Q: What is the target, and where is the site?

A: It is a nucleotidase from Desulfobacterales, possibly a single domain of it. The site spans helices and loops, mixing aromatic side chains with many charged ones, mostly acidic.

Q: The target sequence is MIPLASVAFDIDGVVADTMRLFIHIARENYHMHFRYEDITHYDLTKCLGIEFKVMWDIIEKILTGDHDAPLRPIDGAPTVLQKLSQKSDCLLFVTARPDANALESWFAETLQLPESRYKIVATGDFEQKAAVLKEHHIRYFVEDRMETCRLLNEKGFVPIVFRQPWNRQSHTFIEVSTWDEINALINETEN

The starting design, a 64-residue minibinder, is MERKEELMEEYEEIREEAMDIMEELFEEYKENGDDDDEELDDFQSLMFNVMSFLDKIKQKIKNL

Here is the predicted structure of the unmutated complex.
Amino acid sequence: MIPLASVAFDIDGVVADTMRLFIHIARENYHMHFRYEDITHYDLTKCLGIEFKVMWDIIEKILTGDHDAPLRPIDGAPTVLQKLSQKSDCLLFVTARPDANALESWFAETLQLPESRYKIVATGDFEQKAAVLKEHHIRYFVEDRMETCRLLNEKGFVPIVFRQPWNRQSHTFIEVSTWDEINALINETEN
Amino acid sequence: MERKEELMEEYEEIREEAMDIMEELFEEYKENGDDDDEELDDFQSLMFNVMSFLDKIKQKIKNL
Repeated sequence: MIPLASVAFDIDGVVADTMRLFIHIARENYHMHFRYEDITHYDLTKCLGIEFKVMWDIIEKILTGDHDAPLRPIDGAPTVLQKLSQKSDCLLFVTARPDANALESWFAETLQLPESRYKIVATGDFEQKAAVLKEHHIRYFVEDRMETCRLLNEKGFVPIVFRQPWNRQSHTFIEVSTWDEINALINETEN
Repeated sequence: MERKEELMEEYEEIREEAMDIMEELFEEYKENGDDDDEELDDFQSLMFNVMSFLDKIKQKIKNL
């Protein structure tokens, strides 16, 4: 059993289905057709045959909200997070995005979590996640980016890899494939 | 107003130059250690912040 108070969550690729939005924008605005399973590396230029500037043009649209398609939640995230929010004073989300304002609106509209039940910390820096986790007495972090998992582990945190096509490298961390599995790790002894 | 259009045009030129520089820095990262987790983190973090900063400038121009 993992204490909920010691767990925090990444957003992109864990709560928010950001790569499906990337694929949608690539198709609609750039006429590039990718499958989700083709995203086998977090640096998309290594797996998609996409030019650096085009990749970052699309990422800019996602970060700034300059897109027509909505950002969708990862399957199961709304349901499980609503349940976990009832068992915690405040769920902690930590993102490398520089600004959390668009994510605050997205959480309210899409996850339907009461604002008093969560906190989003935007670090603007993948490395600064460790400092935030330490400040909030977090031990376990659910993350899709393997580079971040390895760096957090070096600093004494316990990564929980959220399985994605881009993190299939060999590792020894705890791994989950669904939000139901996250729920089970936290609530396994509830019976 | 023509000033707003001139500033937007200058903005697009600056954005393109920033992206050119970032692409060159990315190529240097790949030559020197593309499997170094800390350097990849630094580069991706920088890109996010460059994009965020550029967007703030763009919004100021749009609101003229």

How do they meet?

A: Both binder helices lie against the target's Phe52 and Trp56. The first also pairs with target charges at Lys53, Asp57 and Glu60, while the second reaches Pro98, Phe126 and Arg145. All structures and outcomes here are computed predictions, not laboratory measurements.

Q: What does D41M do in the second helix?

A: Predicted affinity is higher, and this becomes the best design so far. The binder's Asp41 forms a salt bridge with the target's Arg145 and touches Phe126 and Leu151. Methionine gives up the bridge and rests against Phe126, Arg145 and Glu147. A neutral side chain may suit this spot because it avoids burying a negative charge near Glu147.

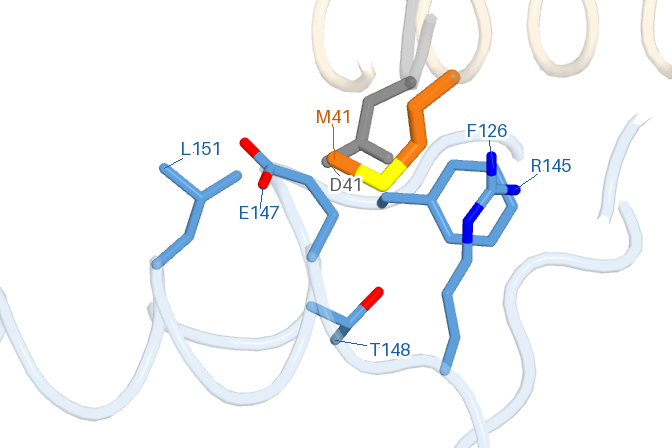
D41M near target Phe126, Arg145 and Glu147, with the old side chain gray, the new one orange and target residues blue. The close-ups each come from a single predicted structure, whose polar contacts are dashed; a bond that most other predictions lack is treated as absent in the text.

Q: With Met41 in place, what about E16Q in the first helix?

A: It is predicted to be tolerated, without gain, so Glu16 stays. The binder's glutamate pairs with the target's Lys53, whereas uncharged glutamine only grazes it. That salt bridge seems dispensable.

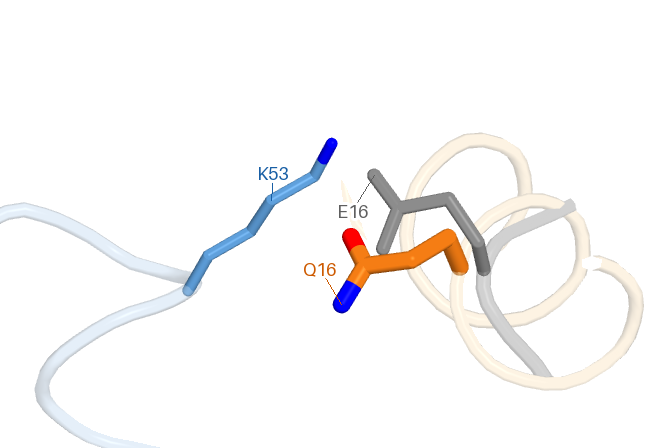
E16Q beside target Lys53.

Q: And E16A?

A: Predicted affinity is again about the same. Alanine makes no lasting target contact, but the binder's Glu23 picks up a salt bridge with Lys53, perhaps compensating. The edit is not kept.

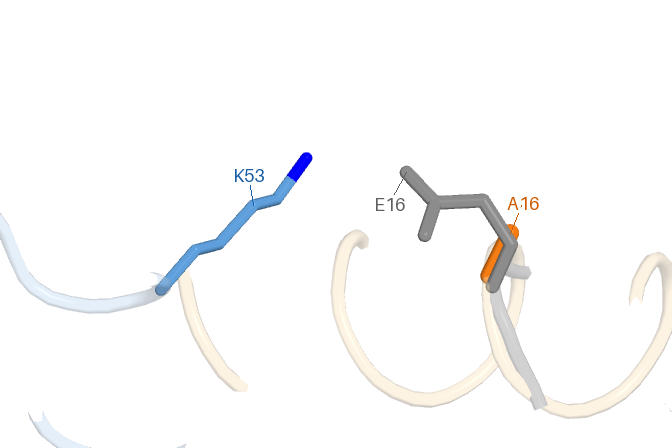
E16A beside target Lys53.

Q: How does F48I fare in the second helix?

A: The variant is predicted to bind about as well, and Phe48 remains. Isoleucine touches the same target residues as phenylalanine: Trp56, Leu63 and Pro98. This hydrophobic patch apparently does not require an aromatic ring.

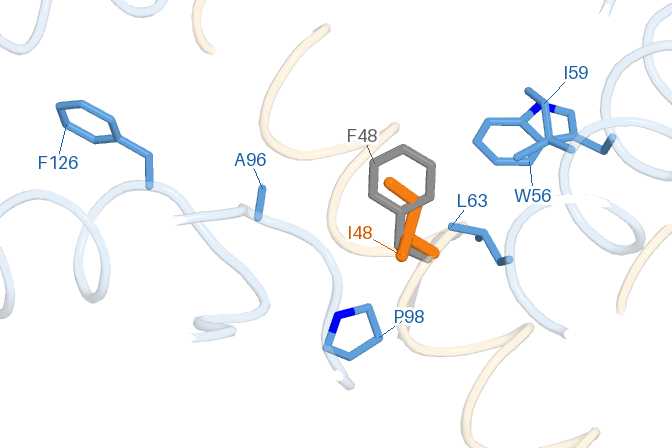
F48I among target Trp56, Leu63 and Pro98.

Q: What happens with R15E in the first helix?

A: It is predicted to be damaging and is dropped. The binder's Arg15 forms salt bridges with the target's Asp57 and Glu60. Glutamate loses both and puts a negative charge near Glu60, which the binder's Asp55 now also approaches. Trading attraction for repulsion is the likely cause.

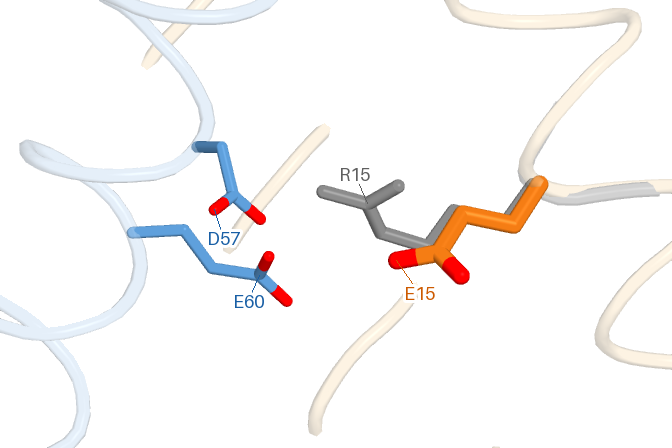
R15E facing target Asp57 and Glu60.

Q: What about Q44E/M47F, both in the second helix?

A: Predicted affinity hardly moves, so neither is kept. The binder's Gln44 hydrogen-bonds to the target's Arg145 and the backbone of Tyr42; glutamate forms a salt bridge with Arg145 but loses the backbone bond. At binder position 47, phenylalanine retains methionine's contacts with Phe52 and Trp56 and adds Met55 and Ile59. Gains and losses may cancel.

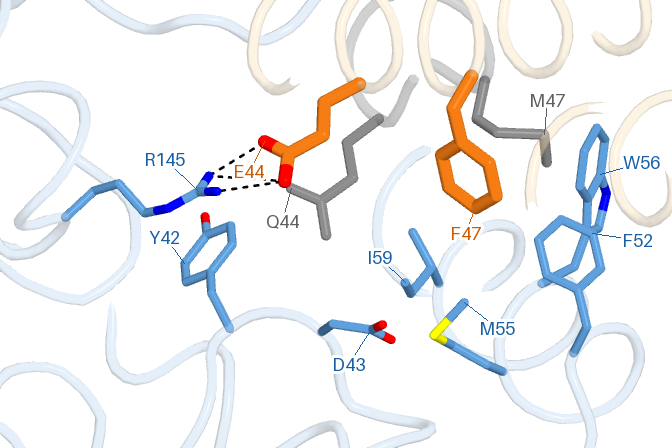
Q44E/M47F with target Tyr42, Phe52, Met55, Trp56, Ile59 and Arg145.

Q: And M22W/E23M/L40H, across both helices?

A: This variant is predicted to bind worse and is set aside. The binder's Trp22 and Met23 keep their predecessors' contact with the target's Phe52, adding Trp56 and Lys53 respectively. His40 loses leucine's contact with the target's Asp43 and finds no steady partner. That loss might contribute, but no edit can be singled out.

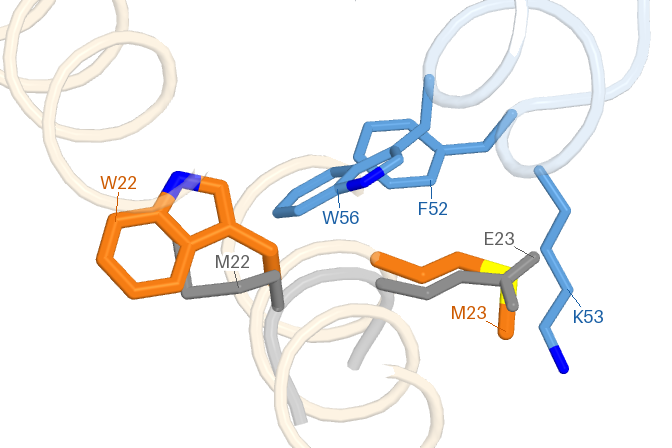
M22W and E23M against target Phe52, Lys53 and Trp56.

Q: What comes of D42K/M51I in the second helix?

A: The pair is predicted to be advantageous, and joins Met41 in the best design so far. Like methionine, the binder's Ile51 lies against the target's Trp56 and Glu60, but it also reaches Leu63. Neither aspartate nor lysine at binder position 42 holds a steady contact. Closer hydrophobic packing could help, as could less negative charge near an acidic target; their shares are unknown.

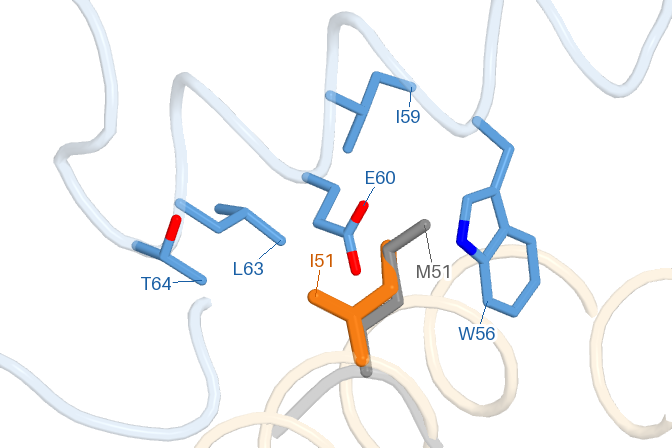
M51I near target Trp56, Glu60 and Leu63.

Q: On that background, what does R15K/M22L/S52F do?

A: It is predicted to be neutral and is not adopted. The binder's Lys15 keeps arginine's bridge to the target's Glu60 but not to Asp57. Leu22 covers Phe52 and Trp56 as methionine does. At binder position 52, phenylalanine rests on the target's Pro98 and Asp99, giving up serine's hydrogen bond to the latter.

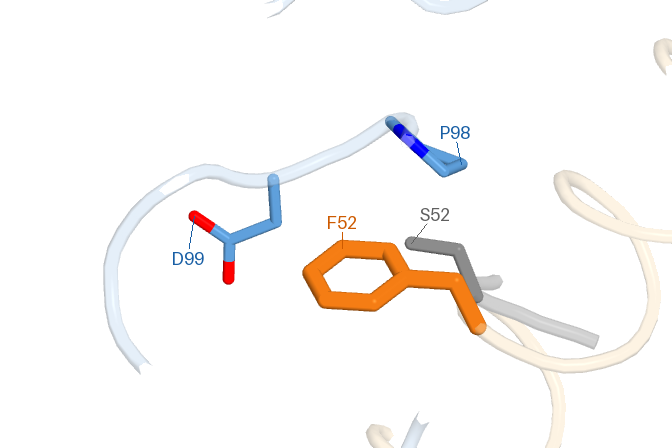
S52F beside target Pro98 and Asp99.

Q: How about D20E/D37N/L40H?

A: Predicted affinity stays level, and the design is unchanged. Binder position 20 loses its salt bridge with the target's Lys53. Asn37 removes a negative charge beside the target's Glu147 but makes little contact. His40 preserves leucine's packing on the target's Tyr42 and Asp43 and adds a hydrogen bond to Arg145, so histidine can find partners here in this setting.

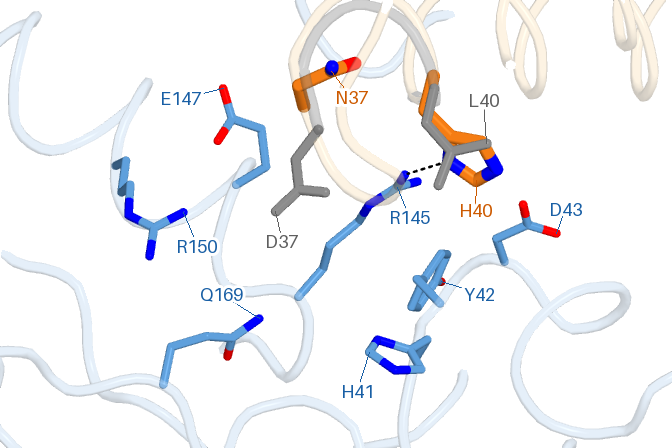
D37N and L40H near target Tyr42, Asp43, Arg145 and Glu147.

Q: What follows from K30L/N49V, one in each helix?

A: The variant is predicted to bind similarly and is not retained. The binder's Lys30 pairs with the target's Asp43, while Asn49 touches Pro98 and hydrogen-bonds to the backbone of Gly124. Leucine and valine only brush those partners, suggesting that these polar links contribute little.

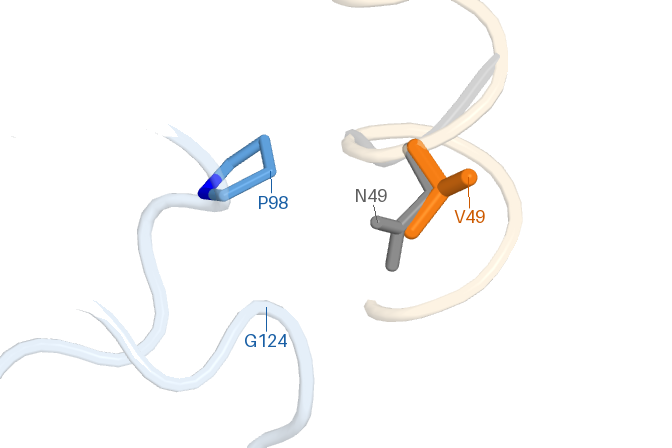
N49V near target Pro98 and Gly124.

Q: And L40V?

A: It is predicted to be tolerated, with no advantage, so Leu40 stays. The shorter valine keeps contact with the target's Asp43 but no longer reaches Tyr42, a contact that appears optional.

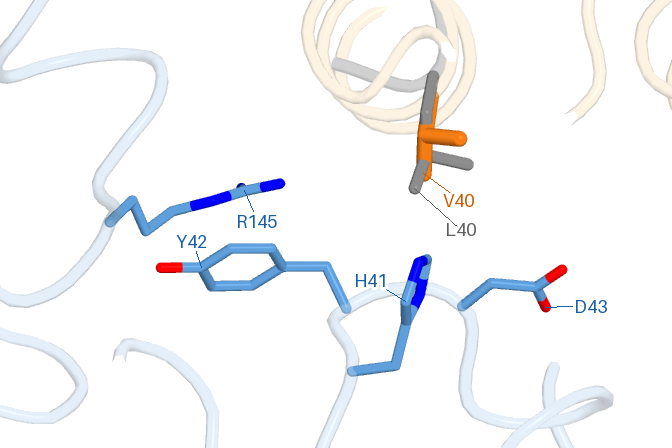
L40V beside target Tyr42 and Asp43.

Q: What does M41F do?

A: Predicted affinity is essentially unchanged, and Met41 remains. In the best design so far, methionine touches the target's Phe126, Arg145, Glu147 and Thr148. Phenylalanine keeps Phe126 and Arg145 and exchanges the others for Leu151, so there seems to be room for different shapes.

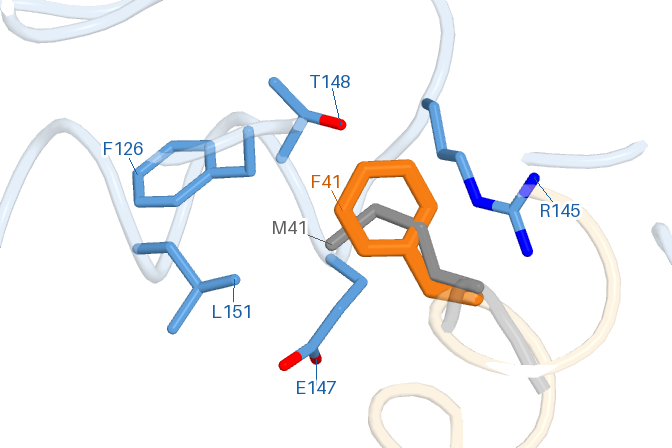
M41F among target Phe126, Arg145, Glu147, Thr148 and Leu151.

Q: How does F26W/M41Q compare?

A: It is predicted to bind comparably and is not carried forward. In the first helix, tryptophan matches phenylalanine's contacts with the target's Asp43, Thr45 and Phe52. The binder's Gln41 sits much as methionine does, while hydrogen-bonding to Thr148. Because glutamine is polar, the earlier predicted gain here may owe more to replacing aspartate with a larger, neutral residue than to hydrophobicity.

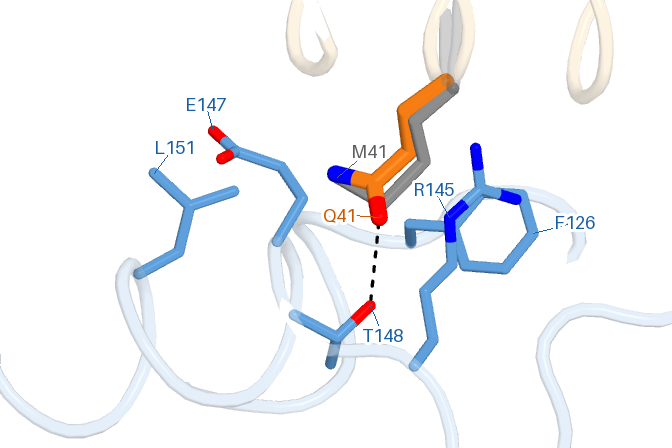
M41Q near target Phe126, Arg145, Glu147 and Thr148.

Q: And F26H/E38R/M41Q?

A: The set is predicted to be neutral, so it is left out. The binder's His26 keeps phenylalanine's neighbors and hydrogen-bonds to the target's Asp43. Arg38 lies against Glu147 and Leu151 without glutamate's like-charge repulsion, and Gln41 hydrogen-bonds to Arg145 and Thr148. These contacts look favorable and do not explain the absence of a gain.

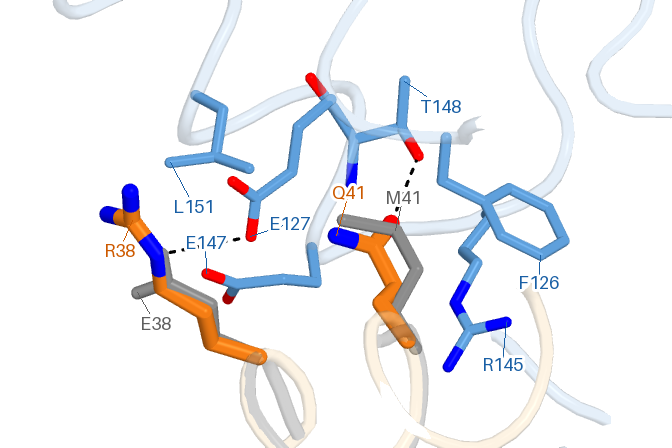
E38R and M41Q near target Phe126, Arg145, Glu147, Thr148 and Leu151.

Q: What about M19K/M22F/D37E?

A: This variant is predicted to bind better, and all its edits are kept. The binder's Lys19 retains methionine's packing on the target's Lys53 and Trp56 and adds a salt bridge to Asp57. Phe22 sets an aromatic ring where methionine meets Phe52 and Trp56. Glu37 still touches Glu147, as aspartate does, and gains a hydrogen bond to the target's His41. Each could help, but none is tested alone.

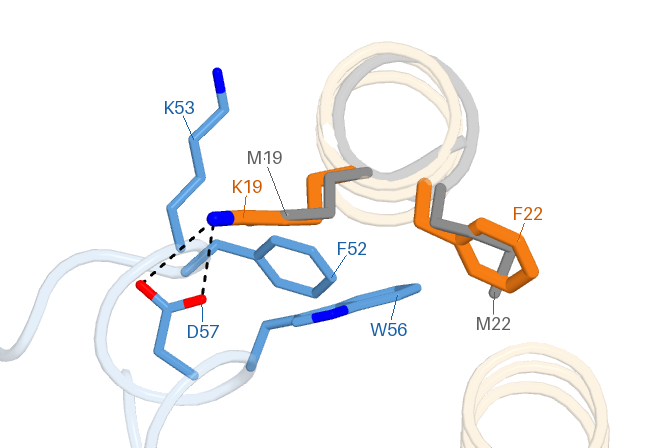
M19K and M22F against target Phe52, Lys53, Trp56 and Asp57.

Q: Which design is best overall?

A: The one carrying M19K/M22F/D37E/D41M/D42K/M51I. It is predicted to bind far better than the start, with a confidently modelled interface.

Its sequence is MERKEELMEEYEEIREEAKDIFEELFEEYKENGDDDEEELMKFQSLMFNVISFLDKIKQKIKNL

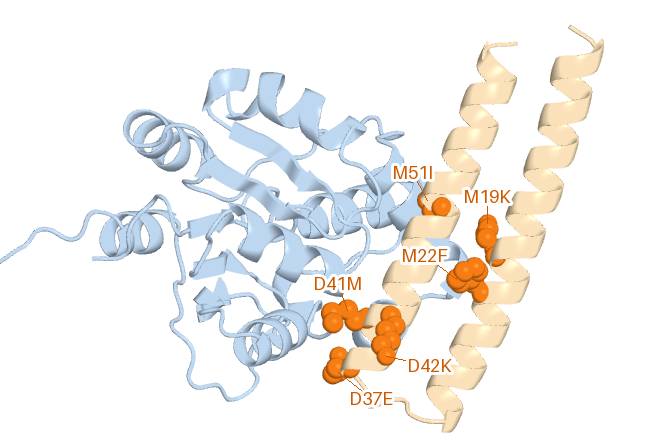
The final complex, with the target pale blue, the binder pale orange and side chains that differ from the start as orange spheres.

Q: What does this target want from a binder?

A: The predictions favor a hydrophobic face over the target's Phe52, Trp56, Ile59 and Leu63, supplied by the binder's Phe22, Phe26, Phe43, Met47, Phe48 and Ile51. Several accept substitutes, and added contact alone does not ensure a predicted gain.

They also favor positive charge facing the target's Asp57 and Glu60, most clearly at binder position 15, with Lys19 a plausible support. Binder position 41 suits a sizeable neutral side chain against Phe126 and Arg145, and Gln44 supplies hydrogen bonds nearby. The polar links from binder positions 16, 20, 30 and 49 look less important.

The predictions argue against glutamate at binder position 15, aspartate at 41 and the combination M22W/E23M/L40H.